Researcher: What surface does this antibody Fv cover on the archaeal UPF0147 protein GACE_1992?

The target is: MNEVLETLDRIIHDDSVPRNVRKTAGEIKEDLLAGGDISLKAASAISILEDLSADPNLPMHVRTMIWNLVSNLERLTVQ

The starting design is: VH: QITLKESGPTLVKPTQTLTLTCTFSGFSLNTDVVWVSWIRQPPGKALEWLALISRNGNTFNNPSLKSRLTVTKDTSKNQVVLTMTNMDPVDTATYYCARIYGIPAFDYWGQGTLVTVSS VL: DIQMTQSPSSLSTSVGDRVTITCRASQGISYYLAWYQQKPGKAPKLLIYEASTLQSGVASRFSGSGSGTDFTFTISSLQPEDVATYFCQQGWGDPLTFGQGTKLEIK

Predicted starting complex, target first:
């Protein structure tokens, strides 16, 4: 959980990341902090993020940040 | 221990299609958030990034070459395959596979394979 | 494409000297810059990523700094095993691009 929240904060506060990606990261963070079934919320977030990462117009560093975030979220789906 | 190794032909005639295989160990393209990339280096020249493949099979190709490049994976064999069509003598280079892990840089590289394109 | 221009193209200096290599990007790349060492006949080795972060297992005499368009790579005290070509690489844009290299030799 802490690694996921730290990665989300890095994305949210990095001005080099497109606004739509930062907004999505913020929404995911709020959803996770609201409690409930964390495993299901992480799975939903992974689906959203993989769709975002397929955008051919994303800067490469943003694409790698998204994929790193997906890795951290996957650890939550098996808890 | 993480390793990558390139294999394939070392001599290709102009217009032929090059197929190179990257075989790796110490990580899984399916379960680890690692991407495999192809990079080449013409003799005495700068490295040129060619393409990468993500774990879900999405590929991202250098725009200057994208119609010539196909990257596929076989996760059961820990392999990534580069196919490059219509080879030309200018494509003579050492071809590397390398991995990306969490940053837009290449932390592990194969030893490289020299591919010569000539008649 | 983002062009990466290195300076100098070659450098010859003595063991123990401080070595400085610069890399300039044709547009702002924030801190998304990596430095590699390549010895003859070998693959590049990642030394530094995100401009200043030392890769695990890399000697502390190597360092990097900079952001935006101007970046510096430093070897604080040159050792004999540091004879190699050094490349920068930007990780900001698509495609990823590399500098032309700086060949480092010992006098």
């Amino acid at each position: 959980m802490n690694e996921v929240l730290e990665t989300l904060d890095r994305i949210i506060h990095d001005d080099s990341v497109p606004r739509n990606v930062r907004k999505t990261a913020g929404e995911i963070k709020e959803d996770l902090l609201a409690g409930g079934d964390i495993s299901l919320k992480a799975a939903s977030a992974i689906s959203i993020l993989e769709d975002l990462s397929a955008d051919p117009n994303l800067p490469m560093h943003v694409r790698t940040m998204i994929w790193n975030l997906v890795s951290n979220l996957e650890r939550l789906t098996v808890q | 221990q993480i390793t990558l190794k390139e294999s394939g032909p070392t001599l290709v005639k102009p217009t032929q299609t090059l197929t190179l295989t990257c075989t790796f160990s110490g990580f899984s393209l399916n379960t680890d958030v690692v991407w495999v990339s192809w990079i080449r280096q013409p003799p005495g020249k700068a490295l040129e990034w060619l393409a990468l493949i993500s774990r879900n099979g999405n590929t991202f190709n250098n725009p200057s070459l994208k119609s010539r490049l196909t990257v596929t994976k076989d996760t059961s064999k820990n392999q990534v395959v580069l196919t490059m069509t219509n080879m030309d003598p200018v494509d003579t280079a050492t071809y590397y596979c390398a991995r990306i892990y969490g940053i837009p840089a290449f932390d592990y590289w194969g030893q490289g394979t020299l591919v010569t394109v000539s008649s | 494409d983002i062009q990466m221009t290195q300076s100098p193209s070659s450098l010859s200096t003595s063991v123990g000297d401080r070595v400085t290599i610069t890399c300039r990007a044709s547009q702002g790349i924030s801190y998304y810059l990596a430095w590699y060492q390549q010895k003859p006949g070998k693959a590049p080795k990642l030394l530094i990523y995100e401009a200043s972060t030392l890769q695990s297992g890399v000697a502390s005499r190597f360092s990097g700094s900079g952001s935006g368009t101007d970046f510096t790579f430093t070897i604080s005290s040159l050792q004999p095993e540091d004879v190699a070509t050094y490349f920068c690489q930007q990780g900001w844009g698509d495609p990823l691009t590399f500098g032309q290299g700086t060949k480092l030799e010992i006098k």

Modeller: It covers a mostly helical patch around M60, H61, R63 and W67, with charged residues at the edges. The structures and every effect on binding are computed, not measured, and reflect how a structure prediction model judges the interface. Numbering is sequential along each chain. I label antibody residues heavy or light; all others are the target's. Each candidate is compared with the parent, the best design so far.

Researcher: What about heavy F to Y at position 60, with light D to V at position 94?

Modeller: Heavy F60, in CDR-H2, rests against R63, while light D94, in CDR-L3, grazes P56 and M60. The candidate ranks lower and is dropped. It has no reliable pose to explain why.

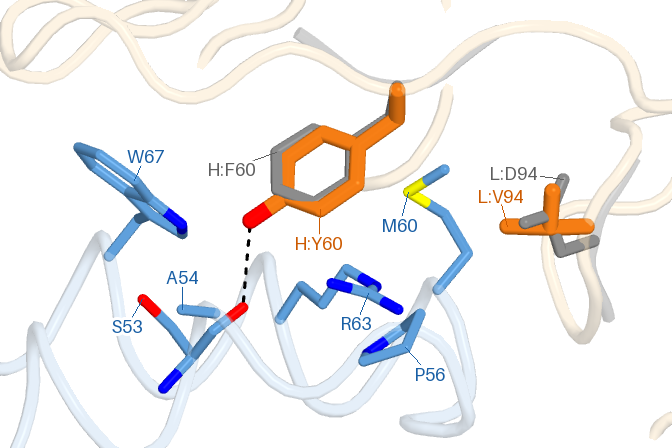
Heavy F to Y at position 60 and light D to V at position 94 near M60 and R63, with old side chains gray, new ones orange and target residues blue. The close-ups each come from a single predicted structure, whose polar contacts are dashed; only those that persist from model to model count as bonds in the text.

Researcher: Heavy S to K at position 54, with light Y to W at position 32?

Modeller: Heavy S54, in CDR-H2, brushes W67. Light Y32, in CDR-L1, hydrogen-bonds to D14 and leans on H61. The ranking is about level, so the parent stays. The lysine lies against W67 and the new tryptophan hydrogen-bonds to H61, but heavy R55 loses its salt bridge to target E50. Gains and losses may cancel.

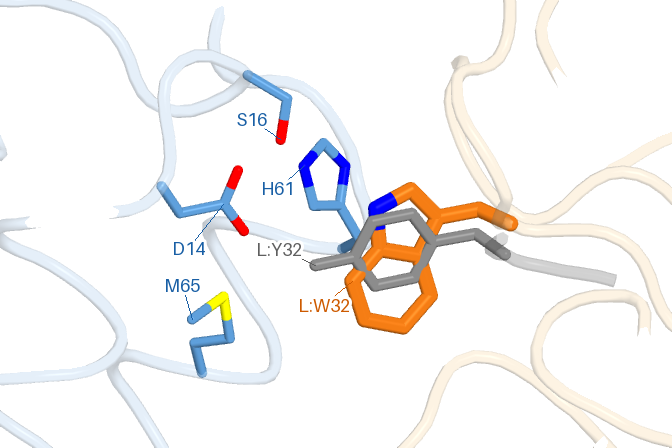
Light Y to W at position 32, near D14 and H61.

Researcher: Light Y to N at position 32, with light W to A at position 92?

Modeller: Both original rings contact H61. Light W92, in CDR-L3, also meets S16, and its backbone hydrogen-bonds to M60 and H61. This pair comes out far behind in the prediction. The pose is uncertain, but removing both rings plausibly leaves H61 poorly enclosed.

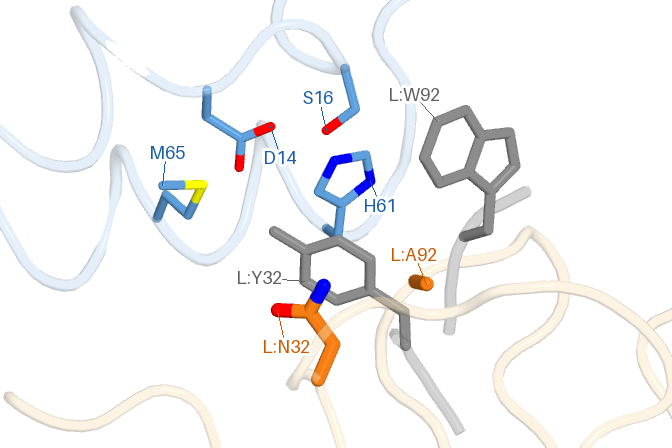
Light W to A at position 92 and Y to N at position 32, near S16 and H61.

Researcher: Light Y to L at position 32, with light E to R at position 50?

Modeller: The tyrosine touches D14 and H61, and light E50, in CDR-L2, forms a salt bridge with R10. The candidate ranks worse. No dependable pose emerges, though an arginine could repel R10, and leucine cannot replace the tyrosine's hydrogen bond.

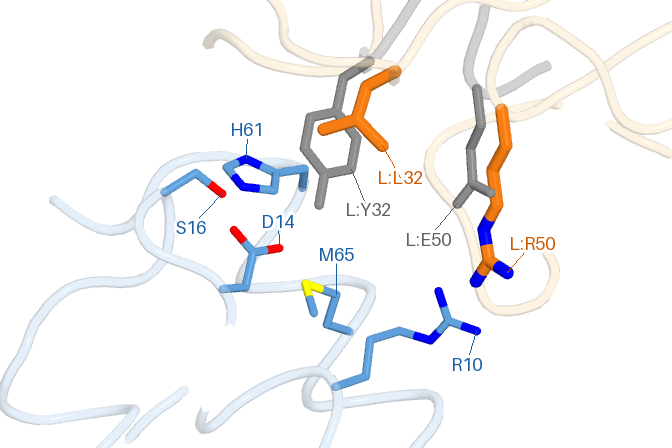
Light Y to L at position 32 and E to R at position 50, near R10, D14 and H61.

Researcher: And heavy F to Y at position 60 alone?

Modeller: Adding a hydroxyl to this ring beside R63 is predicted to diminish binding, even with light D94 intact. The site may lack room for it or disfavor its polarity, but the pose is too uncertain to say.

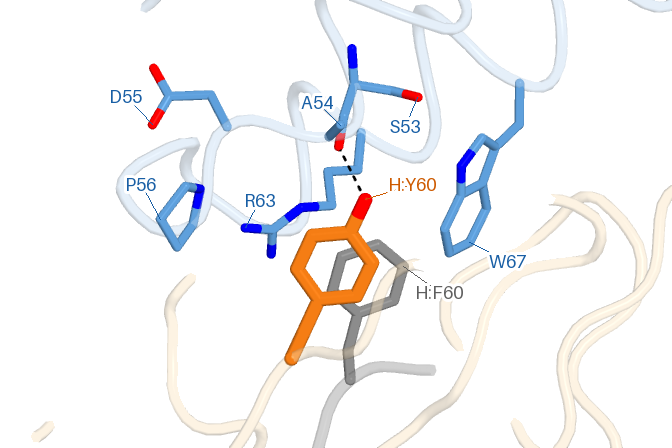
Heavy F to Y at position 60, near A54, P56 and R63.

Researcher: Heavy P to L at position 104, with light E to Q at position 50?

Modeller: Heavy P104, in CDR-H3, sits against H61 and T64, and light E50 pairs with R10. This ranks lower, leaving the starting design as parent. Without a trustworthy pose, I can only suspect the loss of proline's rigidity or of the charge pair.

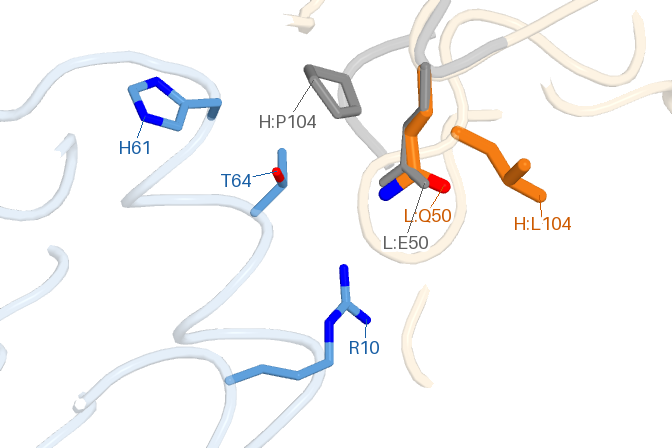
Heavy P to L at position 104 and light E to Q at position 50, overlaid on the parent's pose near R10, H61 and T64.

Researcher: Heavy D to A at position 32, with heavy S to T at position 54?

Modeller: Heavy D32, in CDR-H1, has no consistent contact, and heavy S54 skims W67. The candidate ranks higher and becomes the parent. The alanine nestles against W67, V70 and S71, while the threonine still only skims W67. Heavy V33 loses its packing there, but the backbone of heavy G102 gains a hydrogen bond to N68. Removing a charge beside a largely nonpolar patch may help, though neither mutation is isolated.

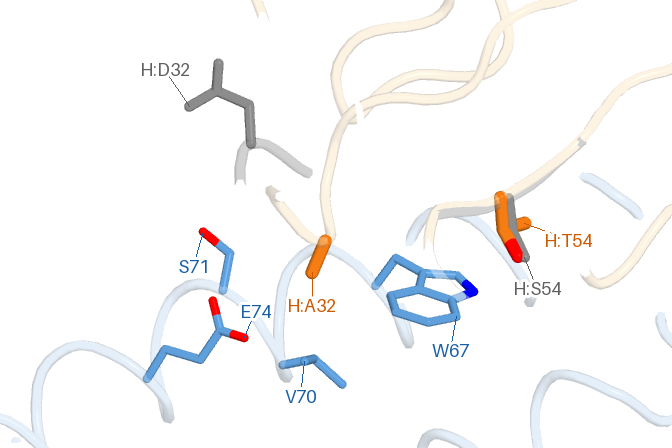
Heavy D to A at position 32 and S to T at position 54 near W67, V70 and S71, with the old binder overlaid on the new pose.

Researcher: Heavy W to S at position 35?

Modeller: This CDR-H1 tryptophan presses on R63, T64 and W67. The mutation is predicted to boost binding greatly and is carried forward. Serine keeps the W67 contact. Heavy L52 and heavy I100 now meet W67 too, although heavy A32 leaves it, and light D94 gains a salt bridge to R63. Despite its contacts, the bulky ring probably holds its neighbors away from the target.

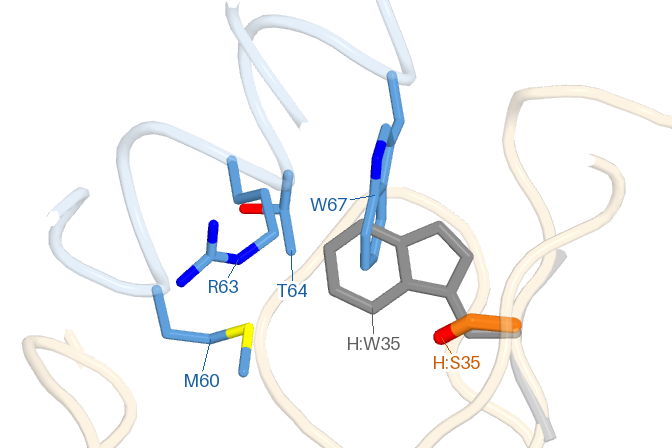
Heavy W to S at position 35, near R63, T64 and W67.

Researcher: Light D to Y at position 94?

Modeller: The aspartate now touches M60 and pairs with R63. Tyrosine comes out behind in the prediction. It keeps the M60 contact, but the salt bridge disappears and heavy W49, in the framework, loses M60. R63 seems to prefer a compact polar partner here.

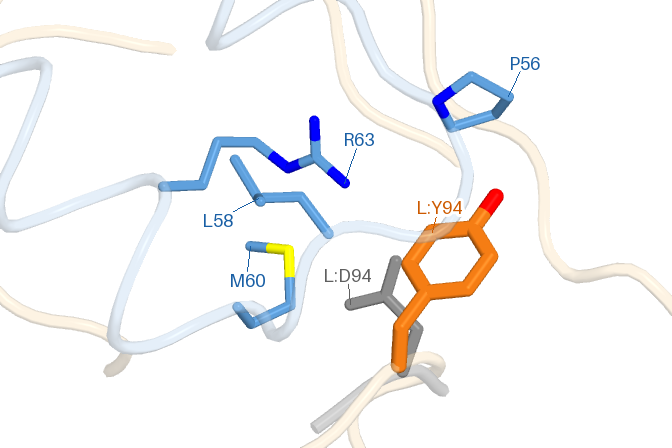
Light D to Y at position 94, near M60 and R63.

Researcher: Light L to D at position 96?

Modeller: This CDR-L3 leucine lies against M60. The candidate ranks far worse. Aspartate still reaches M60, but heavy W49 and light D94 no longer do, and light W92 loses a backbone hydrogen bond to H61. Burying a charge against a nonpolar methionine is the likely cost.

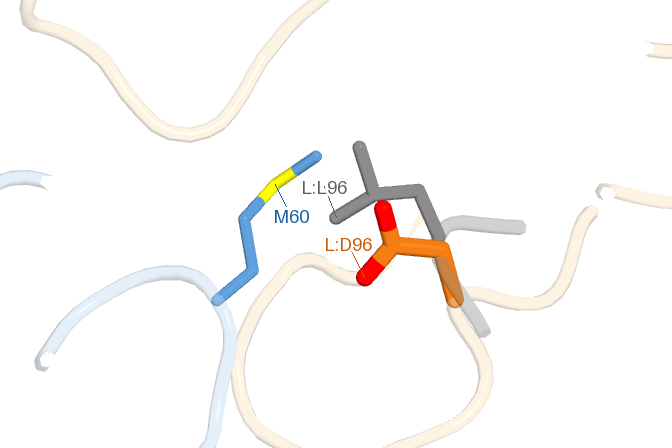
Light L to D at position 96, beside M60.

Researcher: Heavy R to K at position 55, with heavy P to N at position 104?

Modeller: Heavy R55, in CDR-H2, forms salt bridges with target E50 and E74, and the proline contacts H61 and T64. The pair is predicted to diminish binding sharply, with no reliable pose. Lysine may span the glutamates less well than arginine, or asparagine may loosen the loop.

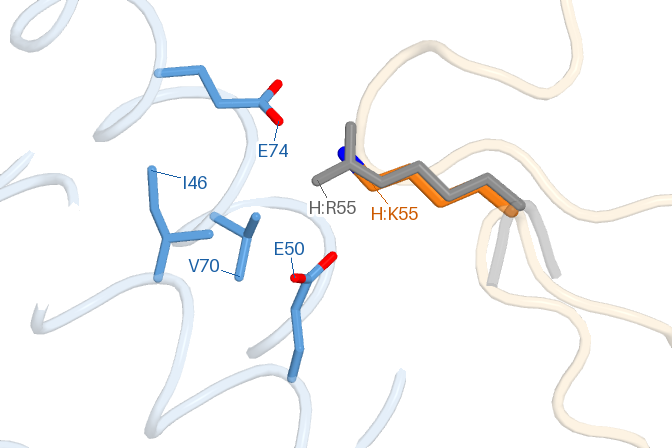
Heavy R to K at position 55, overlaid on the parent's pose near target E50 and E74.

Researcher: Heavy F to T at position 60, with light D to F at position 94?

Modeller: Heavy F60 covers A54, P56 and R63, while light D94 engages M60 and R63. This ranks lower. Threonine hydrogen-bonds to R63, but the new phenylalanine makes only glancing contacts. Losing the ring's packing and the salt bridge probably outweighs that bond.

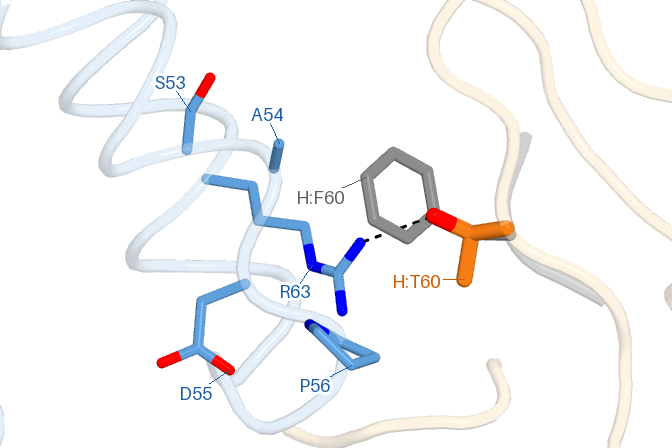
Heavy F to T at position 60, near A54, P56 and R63.

Researcher: Heavy S to A at position 35, with heavy L to V at position 52?

Modeller: Both original residues touch W67, and heavy L52, in CDR-H2, also meets M60. The candidate comes out ahead in the prediction and is the new parent. Alanine stays against W67, valine only brushes M60, and heavy N58 gains contact with A54. Smaller or less polar side chains may seat the helix better, but the credit cannot be divided.

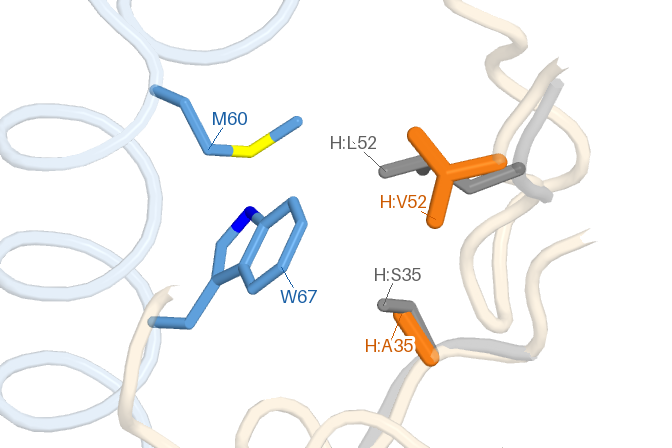
Heavy L to V at position 52 and S to A at position 35, near M60 and W67.

Researcher: Heavy G to D at position 57, with light W to Y at position 92?

Modeller: Heavy G57, in CDR-H2, makes no lasting contact, whereas light W92 engages S16, M60 and H61. Predicted binding is essentially unchanged, so the parent stays. The aspartate finds no steady partner, and tyrosine preserves the packing and backbone bonds, suggesting another aromatic ring can serve.

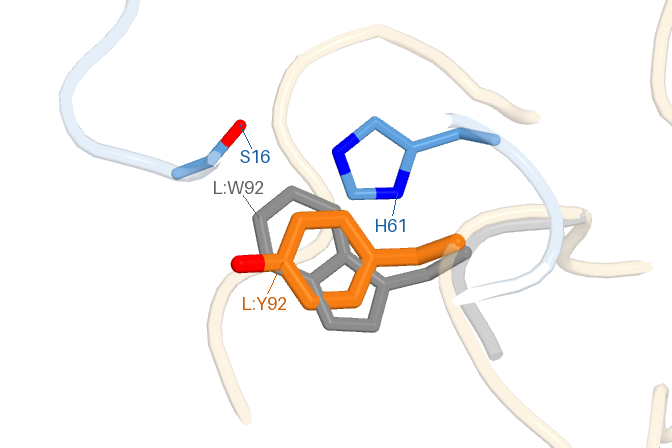
Light W to Y at position 92, near S16 and H61.

Researcher: Light W to L at position 92, with light D to Q at position 94?

Modeller: The tryptophan lies against S16 and H61, and the aspartate pairs with R63. This ranks about the same and is not kept. Leucine loses S16 and the bonds to H61 but still rests on that histidine. Glutamine touches M60 and hydrogen-bonds to R63 and the P56 backbone, perhaps making up for the salt bridge.

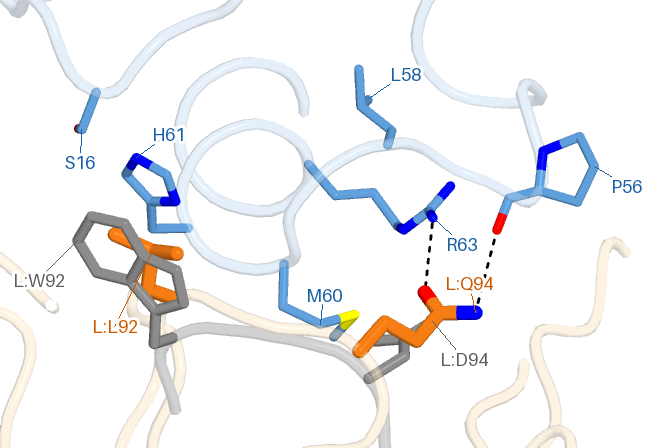
Light W to L at position 92 and D to Q at position 94, near P56, H61 and R63.

Researcher: Heavy V to G at position 33, with heavy Y to D at position 101?

Modeller: Heavy V33, in CDR-H1, contacts N68, while heavy Y101, in CDR-H3, has no stable partner. The prediction is roughly a tie, and the parent remains. Contacts with N68 are lost, but heavy A32 gains packing against E74 and a backbone bond to S71, possibly an even trade.

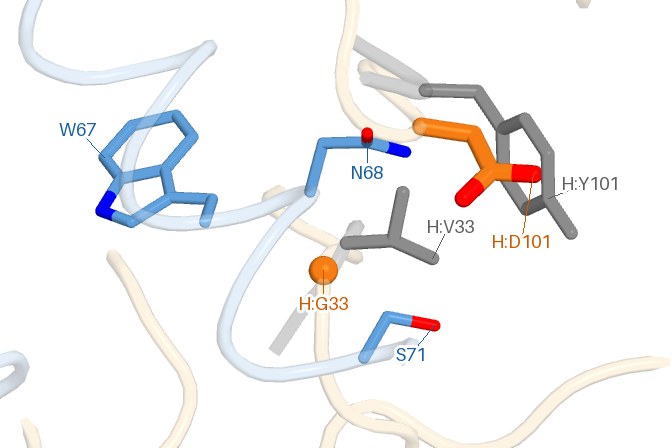
Heavy V to G at position 33 and Y to D at position 101, near W67, N68 and S71.

Researcher: Heavy F to H at position 60?

Modeller: The phenylalanine spans A54, P56 and R63. Histidine ranks worse. It touches and hydrogen-bonds to R63 but gives up A54 and P56. As tyrosine and the threonine-containing pair also rank lower, this site seems to favor a nonpolar ring.

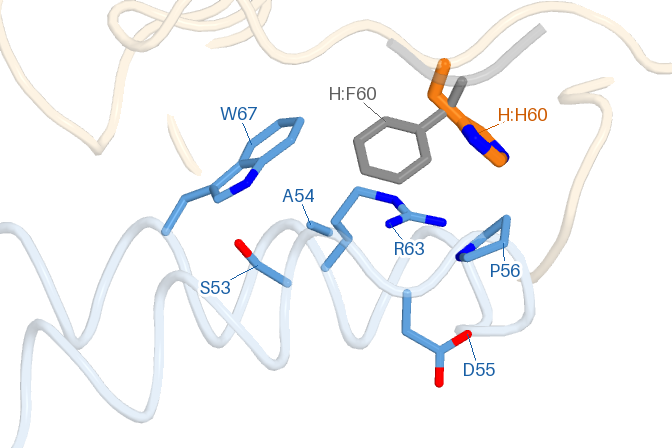
Heavy F to H at position 60, near A54, P56 and R63.

Researcher: Which design ranks highest overall?

Modeller: The one with heavy A32, A35, V52 and T54 and an unchanged light chain. It ranks far better than the start, with a confidently predicted interface.

Its sequence is: VH: QITLKESGPTLVKPTQTLTLTCTFSGFSLNTAVVAVSWIRQPPGKALEWLAVITRNGNTFNNPSLKSRLTVTKDTSKNQVVLTMTNMDPVDTATYYCARIYGIPAFDYWGQGTLVTVSS VL: DIQMTQSPSSLSTSVGDRVTITCRASQGISYYLAWYQQKPGKAPKLLIYEASTLQSGVASRFSGSGSGTDFTFTISSLQPEDVATYFCQQGWGDPLTFGQGTKLEIK

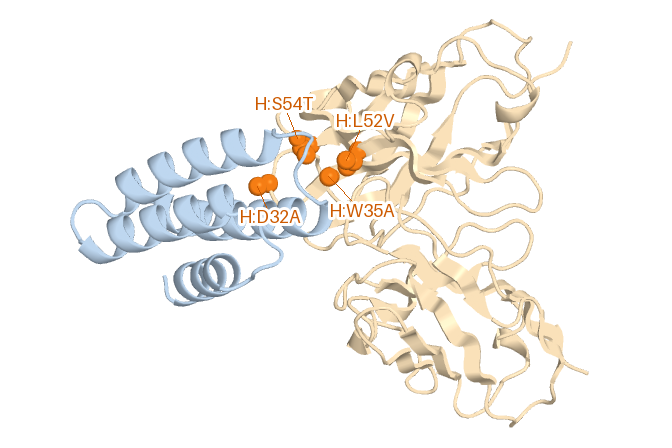
The final complex, with the target pale blue, the binder pale orange and side chains differing from the start as orange spheres.

Researcher: What does this target want from a binder?

Modeller: Most clearly, the predictions favor room around W67, with a small side chain at heavy position 35. Paired mutations also support alanine at heavy 32 and valine at heavy 52. M60 favors nonpolar neighbors such as light L96, and R63 favors phenylalanine at heavy 60 plus aspartate, or perhaps glutamine, at light 94.

Less certainly, the predictions favor keeping heavy R55 by the target's glutamates and surrounding H61 with heavy P104, an aromatic at light 32 and a large hydrophobic side chain at light 92. They argue against bulk at heavy 35, polar replacements at heavy 60, aromatics at light 94 and a negative charge at light 96.